Elastase inhibitor AFLEI from Aspergillus flavus presents a chemically mixed site, in which aromatic and aliphatic side chains lie among carboxylates and amides on helices and adjoining loops. An antibody Fv must cover the nonpolar surface while compensating any polar groups it removes from water.

Target sequence: DPATCEKEAQFVKQELIGQPYTDAVANALQSNPIRVLHPGDMITMEYIASRLNIQVNENNEIISAHCA

Starting Fv: VH: QVQLVQSGAEVKKPGASVKVSCKGSGYTSRVYIMHWVRQAPGQRLEWIGEIFAYLGTTKYNQKFKGRVTLTVDISASTAYMELSSLRSEDTAVYYCARTEIVTNEEIWGQGTLVTVSS VL: DVVMTQSPLSLPVTPGEPASISCRSSQSLVSSNGHNLLNWYLQKPGQSPQLLIYGASNRASGVPDRFSGSGSGTDFTLKISRVEAEDVGVYYCMQYLQTPYTFGQGTKVEIK

In silico complex, binder last:
């Protein structure tokens, strides 16, 4: 559901930047699918409005989130 | 010194509804999950569902789908569990449990005995 | 539903000695992050459950280091290195990989 994804992306950006991406975070979210993006990952060109992308740095800390 | 205080014991007849409250104190964050768990006499713990306070989103055990509603009143720092169409097998102690998502700290309320008898 | 099976169901212990409780799940509890989504709880007589171990091996805040968790996949163990009188009660494992989250039957630990 795209609306769910947008609300959750906003939550992550507002509350979780700098925090590790944990299973507690994953379990709190209802977006499906969730894609975790690591440095250097190859990303497909497709757009999926309901897919929550969570970007992490090399230390598994959340740096951004968006729907695509 | 975070605490959860639940409403008092209830006695209900089959077919009625019950609404258990769980009032929190000592915390200011909305970034938590409130779980609801019950324990029938002599039985294991049984997860009913959860509500993510920040977004108000819920997950339910399908066993209770259609009979349970979880809500949170943020301004009152109070979570609620309403269970409808009560049966004798719903007799149990009902617990709320709060889990901080960032720290994974978890505290439990004292429990609320709900007795369903004809 | 994921079935959680504990053994033993009753565990009489002598204070000062170690204790070990087993928990087996009907399917793997490994998340997409590679972590084992299993908690251990203690319910002391007349009290609410309290979280001891999360993620199979992480002690919750304030839990003494005599408690440790281990295991992966479908087989998990809670160990108490030196049992104290305050450790009596019923221990439960719980999986939180998928809803509904489910508990084991409980292991009653008591002083013999």
């Amino acid at each position: 559901d795209p609306a769910t994804c947008e609300k959750e992306a906003q939550f992550v950006k507002q509350e979780l930047i700098g925090q590790p991406y944990t299973d507690a975070v994953a379990n709190a979210l209802q977006s499906n699918p969730i894609r975790v993006l690591h440095p250097g990952d190859m990303i497909t060109m497709e757009y999926i409005a309901s897919r929550l992308n969570i970007q992490v740095n090399e230390n598994n800390e959340i740096i951004s989130a968006h729907c695509a | 010194q975070v605490q959860l205080v639940q409403s008092g014991a209830e006695v209900k007849k089959p077919g009625a509804s019950v609404k258990v409250s769980c009032k929190g104190s000592g915390y200011t964050s909305r970034v938590y999950i409130m779980h609801w768990v019950r324990q029938a006499p002599g039985q294991r713990l049984e997860w009913i569902g959860e509500i993510f306070a920040y977004l108000g989103t819920t997950k339910y055990n399908q066993k209770f789908k259609g009979r349970v509603t979880l809500t949170v009143d943020i301004s009152a720092s109070t979570a609620y569990m309403e269970l409808s169409s009560l049966r004798s097998e719903d007799t149990a102690v009902y617990y709320c449990a709060r889990t901080e998502i960032v720290t994974n700290e978890e505290i439990w309320g004292q429990g609320t005995l709900v007795t369903v008898s004809s | 539903d994921v079935v959680m099976t504990q053994s033993p169901l009753s565990l009489p212990v002598t204070p000062g000695e170690p204790a070990s409780i087993s928990c087996r799940s009907s399917q793997s509890l490994v998340s997409s992050n590679g972590h084992n989504l299993l908690n251990w709880y203690l319910q002391k007589p007349g009290q609410s459950p309290q979280l001891l171990i999360y993620g199979a091996s992480n002690r919750a805040s304030g839990v003494p280091d005599r408690f440790s968790g281990s295991g992966s996949g479908t087989d998990f163990t809670l160990k108490i290195s030196r049992v104290e009188a305050e450790d009596v009660g019923v221990y439960y494992c719980m999986q939180y990989l998928q809803t509904p989250y489910t508990f084991g039957q409980g292991t009653k630990v008591e002083i013999k």

Every structure and binding outcome described here is computed, not measured. Binder residues carry the prefix H: (heavy chain) or L: (light chain), and target residues have none. Numbering is sequential along each chain. The starting Fv is the first running best.

The first variant combines H:p.Asn104Gly, L:p.Asn33Lys and L:p.Tyr101His. In CDR-L1, L:Asn33 rests on Tyr21 and hydrogen-bonds to Asp23, while H:Asn104 (CDR-H3) grazes Ala24 and L:Tyr101 (CDR-L3) grazes Asn27. Predicted binding after these edits is weaker. The lysine lies along Tyr21, Thr22 and Asp23 and bonds to the Tyr21 backbone, but the other new residues make no steady contact. Losses elsewhere, at Gln19, Asp23 and Asn27, may outweigh its gains.

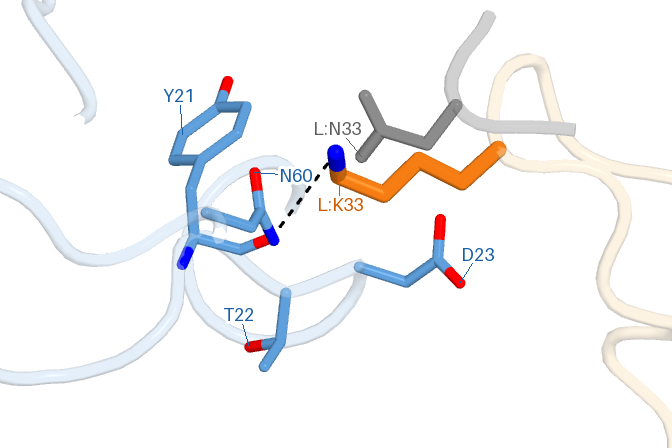
L:p.Asn33Lys beside Tyr21, Thr22 and Asp23, with the old side chain gray, the new one orange and target residues blue. Each close-up shows one of several predicted models, with close polar atoms joined by dashes; some don't hold up in repeat predictions, and the text doesn't count them.

The next variant carries H:p.Val31Thr, L:p.Ser31Tyr and L:p.His35Lys. H:Val31 (CDR-H1) contacts Phe11 and Glu15, and both CDR-L1 residues hydrogen-bond to Asp23. With these edits, the modelled association probably deteriorates. The threonine keeps only Phe11, the tyrosine meets Ala26, and the lysine disengages. Two bonds to the Asp23 carboxylate disappear, and a new one from H:Asn104 may not compensate.

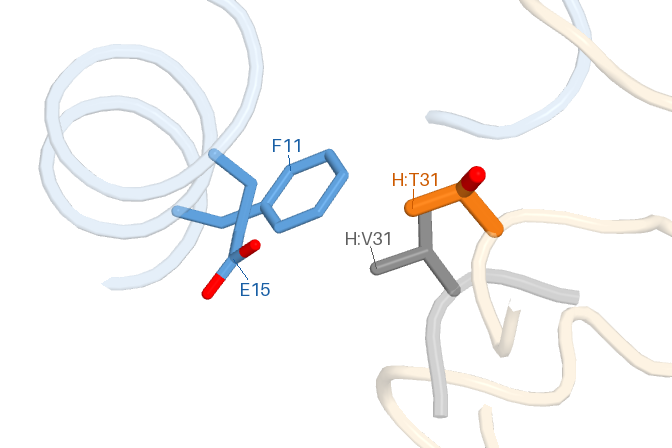
H:p.Val31Thr beside Phe11 and Glu15.

In CDR-H2, H:p.Ala53Ile alters a residue with no steady target contact, and H:p.Thr58Ala one whose backbone bonds to Gln30. Following these edits, the Fv is predicted to bind more weakly. The backbone bond survives and the isoleucine adds no contact, but H:Leu55 leaves Phe11 and L:His35 loses its packing against Asp23. A shifted loop is a plausible cause.

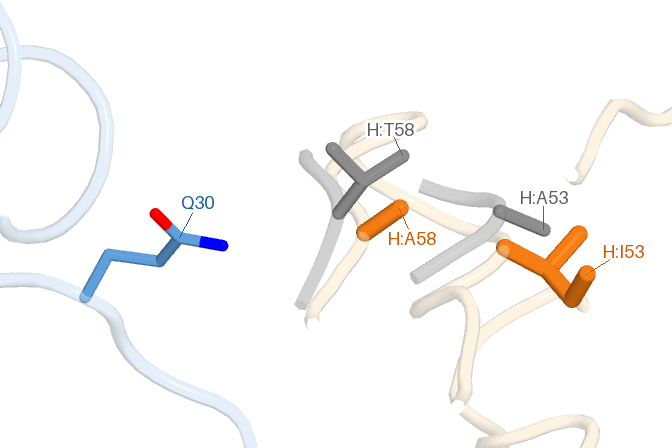
H:p.Thr58Ala and H:p.Ala53Ile, shown with Gln30.

H:p.Lys59Asp, L:p.His35Lys and L:p.Tyr96Gln change three hydrogen-bonding residues. H:Lys59 bonds to the Asn27 backbone, L:His35 to Asp23, and the L:Tyr96 backbone to Asn27. Predicted affinity for this variant is severely compromised. No reliable bound arrangement emerges, so contacts cannot explain the result, although aspartate could not replace lysine as a donor to a backbone carbonyl.

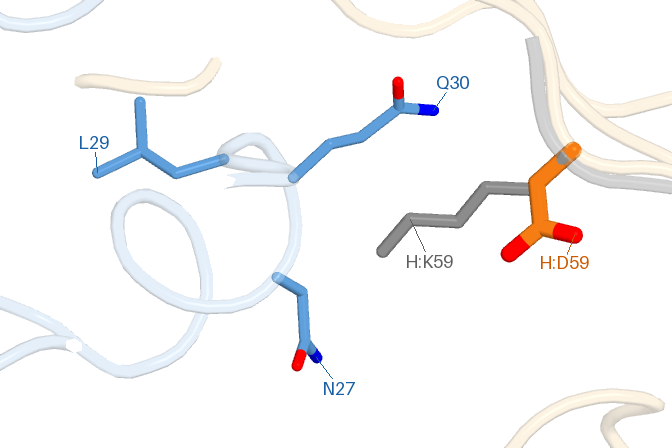
H:p.Lys59Asp, shown with Asn27, Leu29 and Gln30.

Another variant joins H:p.Tyr54Gly to H:p.Thr58Ala and L:p.Tyr101His. H:Tyr54 (CDR-H2) covers Phe11 and Glu15 and hydrogen-bonds to Gln14 and Glu15; the other two meet Gln30 and Asn27, respectively. Taken together, the edits appear to disfavor modelled binding strongly. Glycine only brushes Phe11, H:Ala58 keeps its backbone bond, and L:His101 is disengaged. Packing against Glu15, Ala28 and Gln30 is lost elsewhere, suggesting a broad loosening that cannot be assigned to one edit.

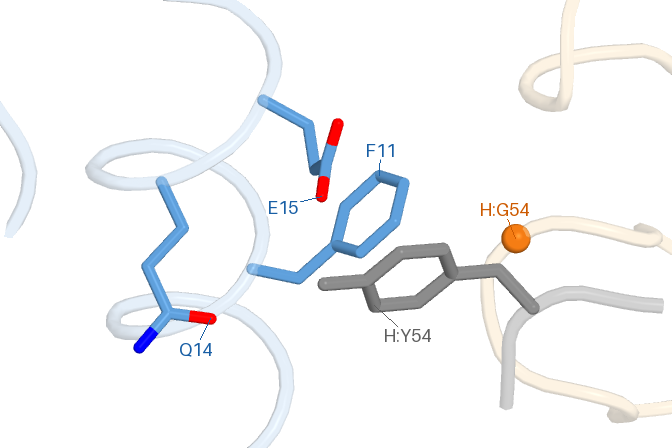
H:p.Tyr54Gly beside Phe11, Gln14 and Glu15.

L:p.Asn33Ala removes the amide that meets Tyr21 and Asp23, and the accompanying L:p.Tyr101His replaces the ring near Asn27. Computed binding after this pair is about the same, and the starting Fv remains the running best. Alanine scarcely reaches Asp23, histidine makes no steady contact, and L:Tyr96 loses its bond to Asn27. These interactions seem dispensable here.

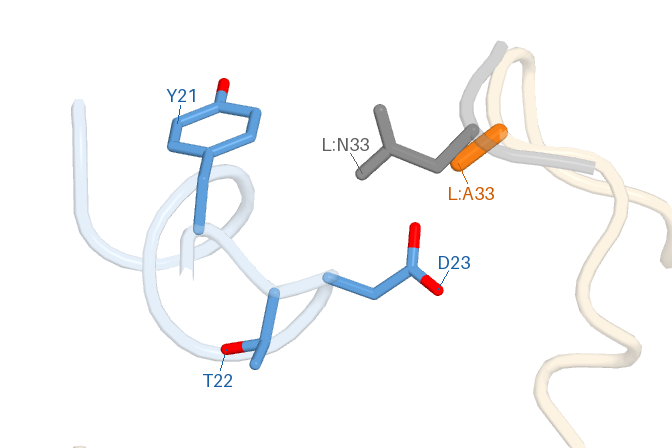
L:p.Asn33Ala beside Tyr21, Thr22 and Asp23.

The next set is H:p.Val102Leu, L:p.Asn33His and L:p.Tyr96His. H:Val102 (CDR-H3) lies against Gln19, L:Asn33 engages Tyr21 and Asp23, and L:Tyr96 bonds through its backbone to Asn27. With these edits, the predicted association seems to improve slightly, and all three are carried forward. The longer leucine reaches Leu16 as well as Gln19, while L:His33 preserves the asparagine's interactions and adds packing against Asp23. This coverage may offset the faint contact of L:His96 with Asn27 and the loss of packing by L:His35.

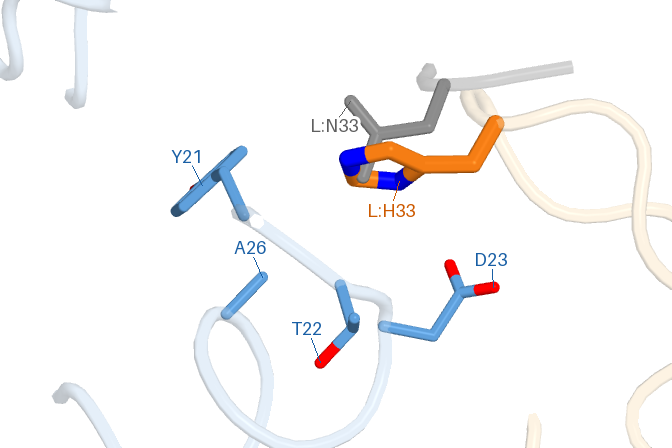
L:p.Asn33His beside Tyr21, Asp23 and Ala26.

On this background come H:p.Val31Leu, H:p.Tyr54Gly and L:p.His33Leu. Both heavy-chain residues contact Phe11 and Glu15, the tyrosine also bonding to Gln14 and Glu15, while L:His33 contacts Tyr21 and bonds to Asp23. Following these edits, the Fv is expected to bind more strongly, and the variant becomes the running best. H:Leu31 covers Phe11 and Leu16, L:Leu33 spans Tyr21 to Asp23, and H:Leu55 gains Lys7, although H:Gly54 only skims Phe11 and H:Ile101 leaves Val25. Nonpolar packing apparently repays the lost hydrogen bonds. The same glycine occurred in a much poorer variant, so the accompanying edits matter.

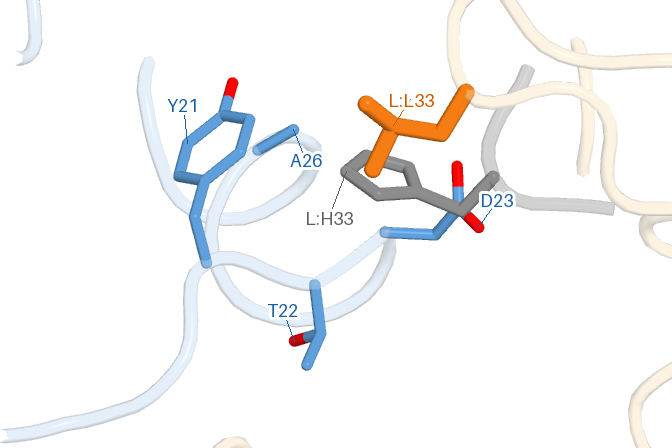
L:p.His33Leu beside Tyr21, Thr22 and Asp23.

A further variant carries H:p.Ile33Leu, H:p.Thr99Asn and L:p.Ser31Asn. H:Ile33 (CDR-H1) sits on Ala28, H:Thr99 (CDR-H3) lacks steady contact, and L:Ser31 bonds to Asp23. Predicted affinity is essentially unaltered, and the edits are not kept. Leucine retains Ala28, L:Asn31 retains the Asp23 bond, and H:Asn99 just reaches Ala24. Gains and losses elsewhere may cancel.

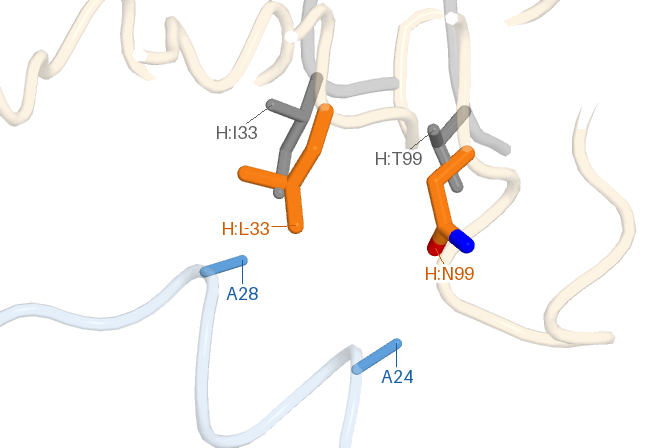
H:p.Ile33Leu and H:p.Thr99Asn beside Ala24 and Ala28.

H:p.Gly54Tyr and H:p.Leu102Val restore starting residues alongside H:p.Leu55Phe. Beforehand, the glycine skims Phe11, H:Leu102 contacts Gln19, and H:Leu55 lies across Lys7, Glu8 and Phe11. As a group, the edits appear binding-neutral in the model and are set aside. Tyrosine regains Phe11 and Glu15, and the other two keep their partners. However, H:Leu31 trades Leu16 for Glu15 and H:Thr58 loses its Gln30 bond, possibly offsetting the added aromatic surface.

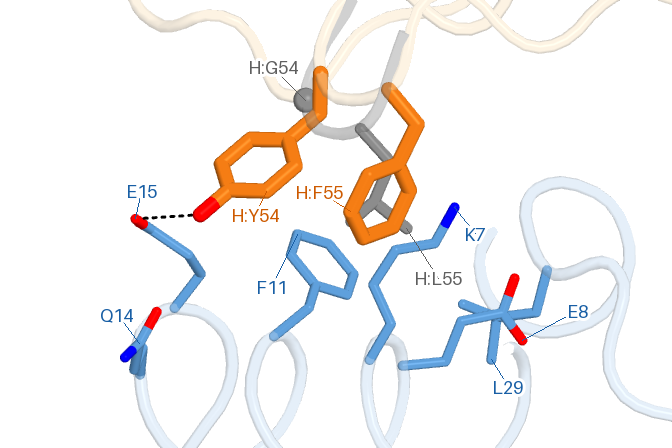
H:p.Leu55Phe and H:p.Gly54Tyr beside Lys7, Glu8, Phe11 and Glu15.

H:p.Asn104Glu and L:p.Ser31Asn change residues that graze Ala24 and bond to Asp23, respectively. Predicted binding after this pair is stronger, and both enter the running best. The longer glutamate lies against Thr22 and Ala24, and asparagine keeps the Asp23 bond. New hydrogen bonds join H:Lys59 to the Leu29 backbone and the H:Ile101 backbone to Thr22, although some packing at Lys7, Glu8 and Ala28 is lost. Glutamate's reach is the likelier cause, since L:Asn31 also appeared in a neutral variant, but neither edit is isolated.

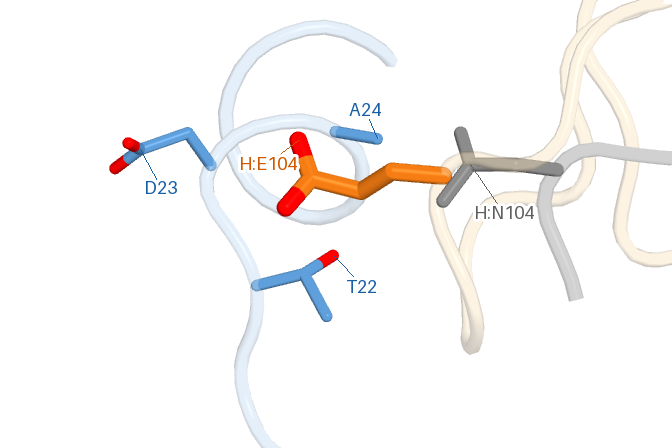
H:p.Asn104Glu beside Thr22, Asp23 and Ala24.

Next come H:p.Glu50Thr, H:p.Phe52Ile and L:p.Asn31Gln. In CDR-H2, H:Glu50 brushes Asn27 and H:Phe52 bridges Phe11 and Ala28; L:Asn31 bonds to Asp23. With these edits, the computed association seems to deteriorate sharply. Glutamine keeps the bond, but threonine disengages, isoleucine reaches only Ala28, and the recently gained bonds to Leu29 and Thr22 vanish. Losing aromatic contact with Phe11 is a plausible cause, though the other edits may contribute.

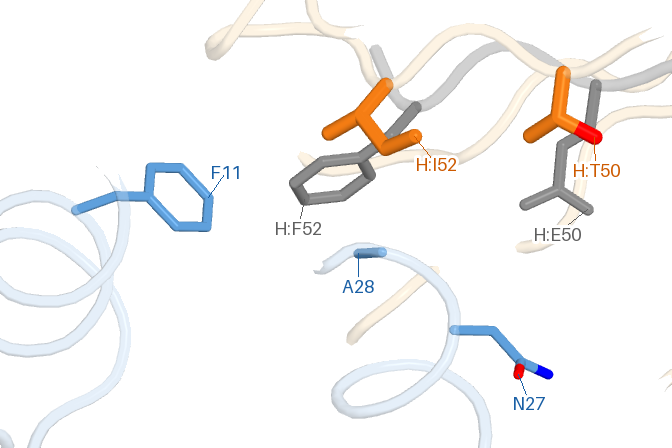
H:p.Phe52Ile and H:p.Glu50Thr beside Phe11, Asn27 and Ala28.

H:p.Gly54Ser and L:p.Leu33Trp enlarge a residue that skims Phe11 and one that now rests on Tyr21 and Val36. Following these edits, the Fv is predicted to bind about as strongly as before, and neither is kept. Serine settles against Phe11, and tryptophan adds Asp23 and Ala26 to the leucine's partners. The contacts do not explain why this extra coverage brings no gain.

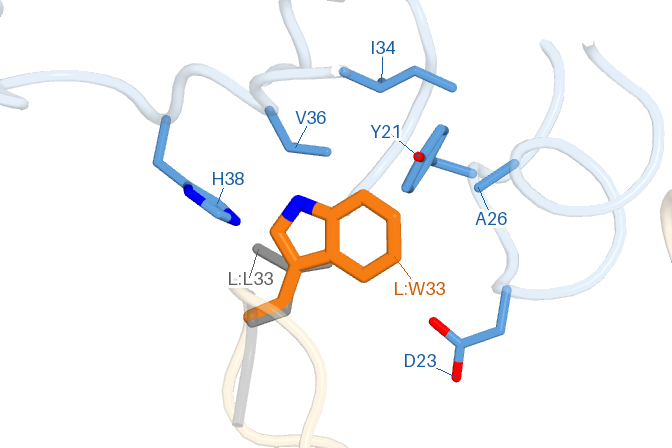
L:p.Leu33Trp beside Tyr21, Asp23, Ala26 and Val36.

Another variant combines H:p.Leu102Val, L:p.Leu33Asp and L:p.His35Phe. H:Leu102 contacts Gln19, L:Leu33 covers Tyr21 and Val36, and L:His35 bonds to Asp23. Expected affinity is roughly unaltered, so the running best stands. Valine keeps Gln19, aspartate keeps only Val36, and phenylalanine makes no steady contact. L:Asn31 also releases Asp23, but L:His96 bonds to it instead, which may partly compensate.

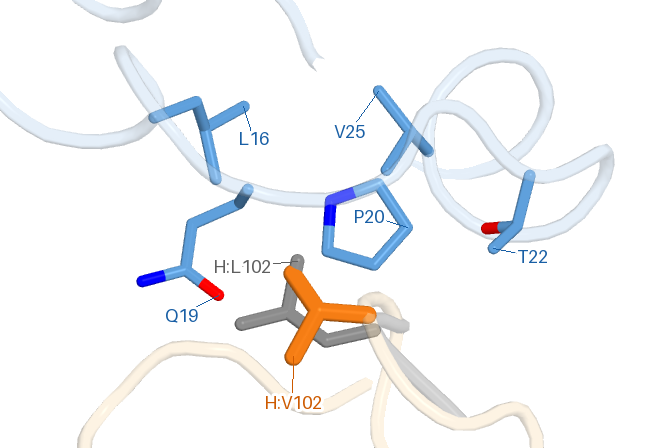
H:p.Leu102Val beside Leu16, Gln19 and Val25.

The overall best design carries H:p.Val31Leu, H:p.Tyr54Gly, H:p.Val102Leu, H:p.Asn104Glu, L:p.Ser31Asn, L:p.Asn33Leu and L:p.Tyr96His. Its interface is modelled with confidence, and its predicted binding is far better than that of the starting Fv.

Final Fv: VH: QVQLVQSGAEVKKPGASVKVSCKGSGYTSRLYIMHWVRQAPGQRLEWIGEIFAGLGTTKYNQKFKGRVTLTVDISASTAYMELSSLRSEDTAVYYCARTEILTEEEIWGQGTLVTVSS VL: DVVMTQSPLSLPVTPGEPASISCRSSQSLVNSLGHNLLNWYLQKPGQSPQLLIYGASNRASGVPDRFSGSGSGTDFTLKISRVEAEDVGVYYCMQHLQTPYTFGQGTKVEIK

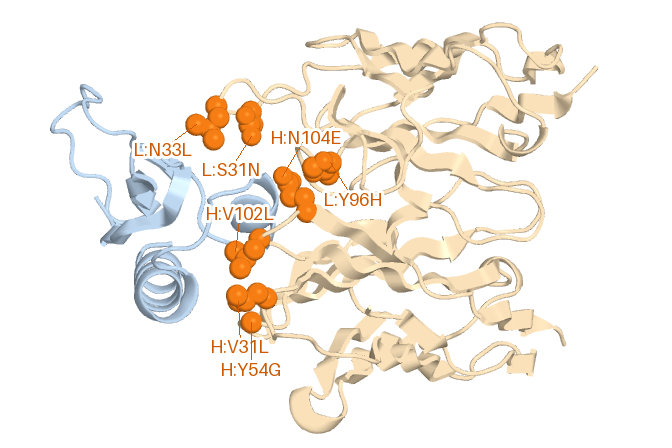
The final complex, with the target pale blue, the binder pale orange and side chains that differ from the start as orange spheres.

The predictions favor nonpolar cover over Phe11, Leu16 and Ala28, supplied by an aromatic H:Phe52 and aliphatic H:Leu31, H:Ile33 and H:Leu55. In CDR-H3, they favor H:Ile101 over Ala24 and Val25, leucine or valine at H:102 against Gln19, and the reach of H:Glu104 toward Thr22. Favored designs also offer hydrogen-bond donors to Asp23, here L:Asn31 and L:His35, and to the backbone of Asn27 and Leu29, here H:Lys59. H:54 and L:33 tolerate varied side chains, with no clear reward for bulk.

Changes to avoid, each inferred from combined edits, are removing the H:52 ring, reversing the H:59 charge, putting alanine at H:58, and placing lysine at L:33 or L:35 despite the nearby negative charge of Asp23.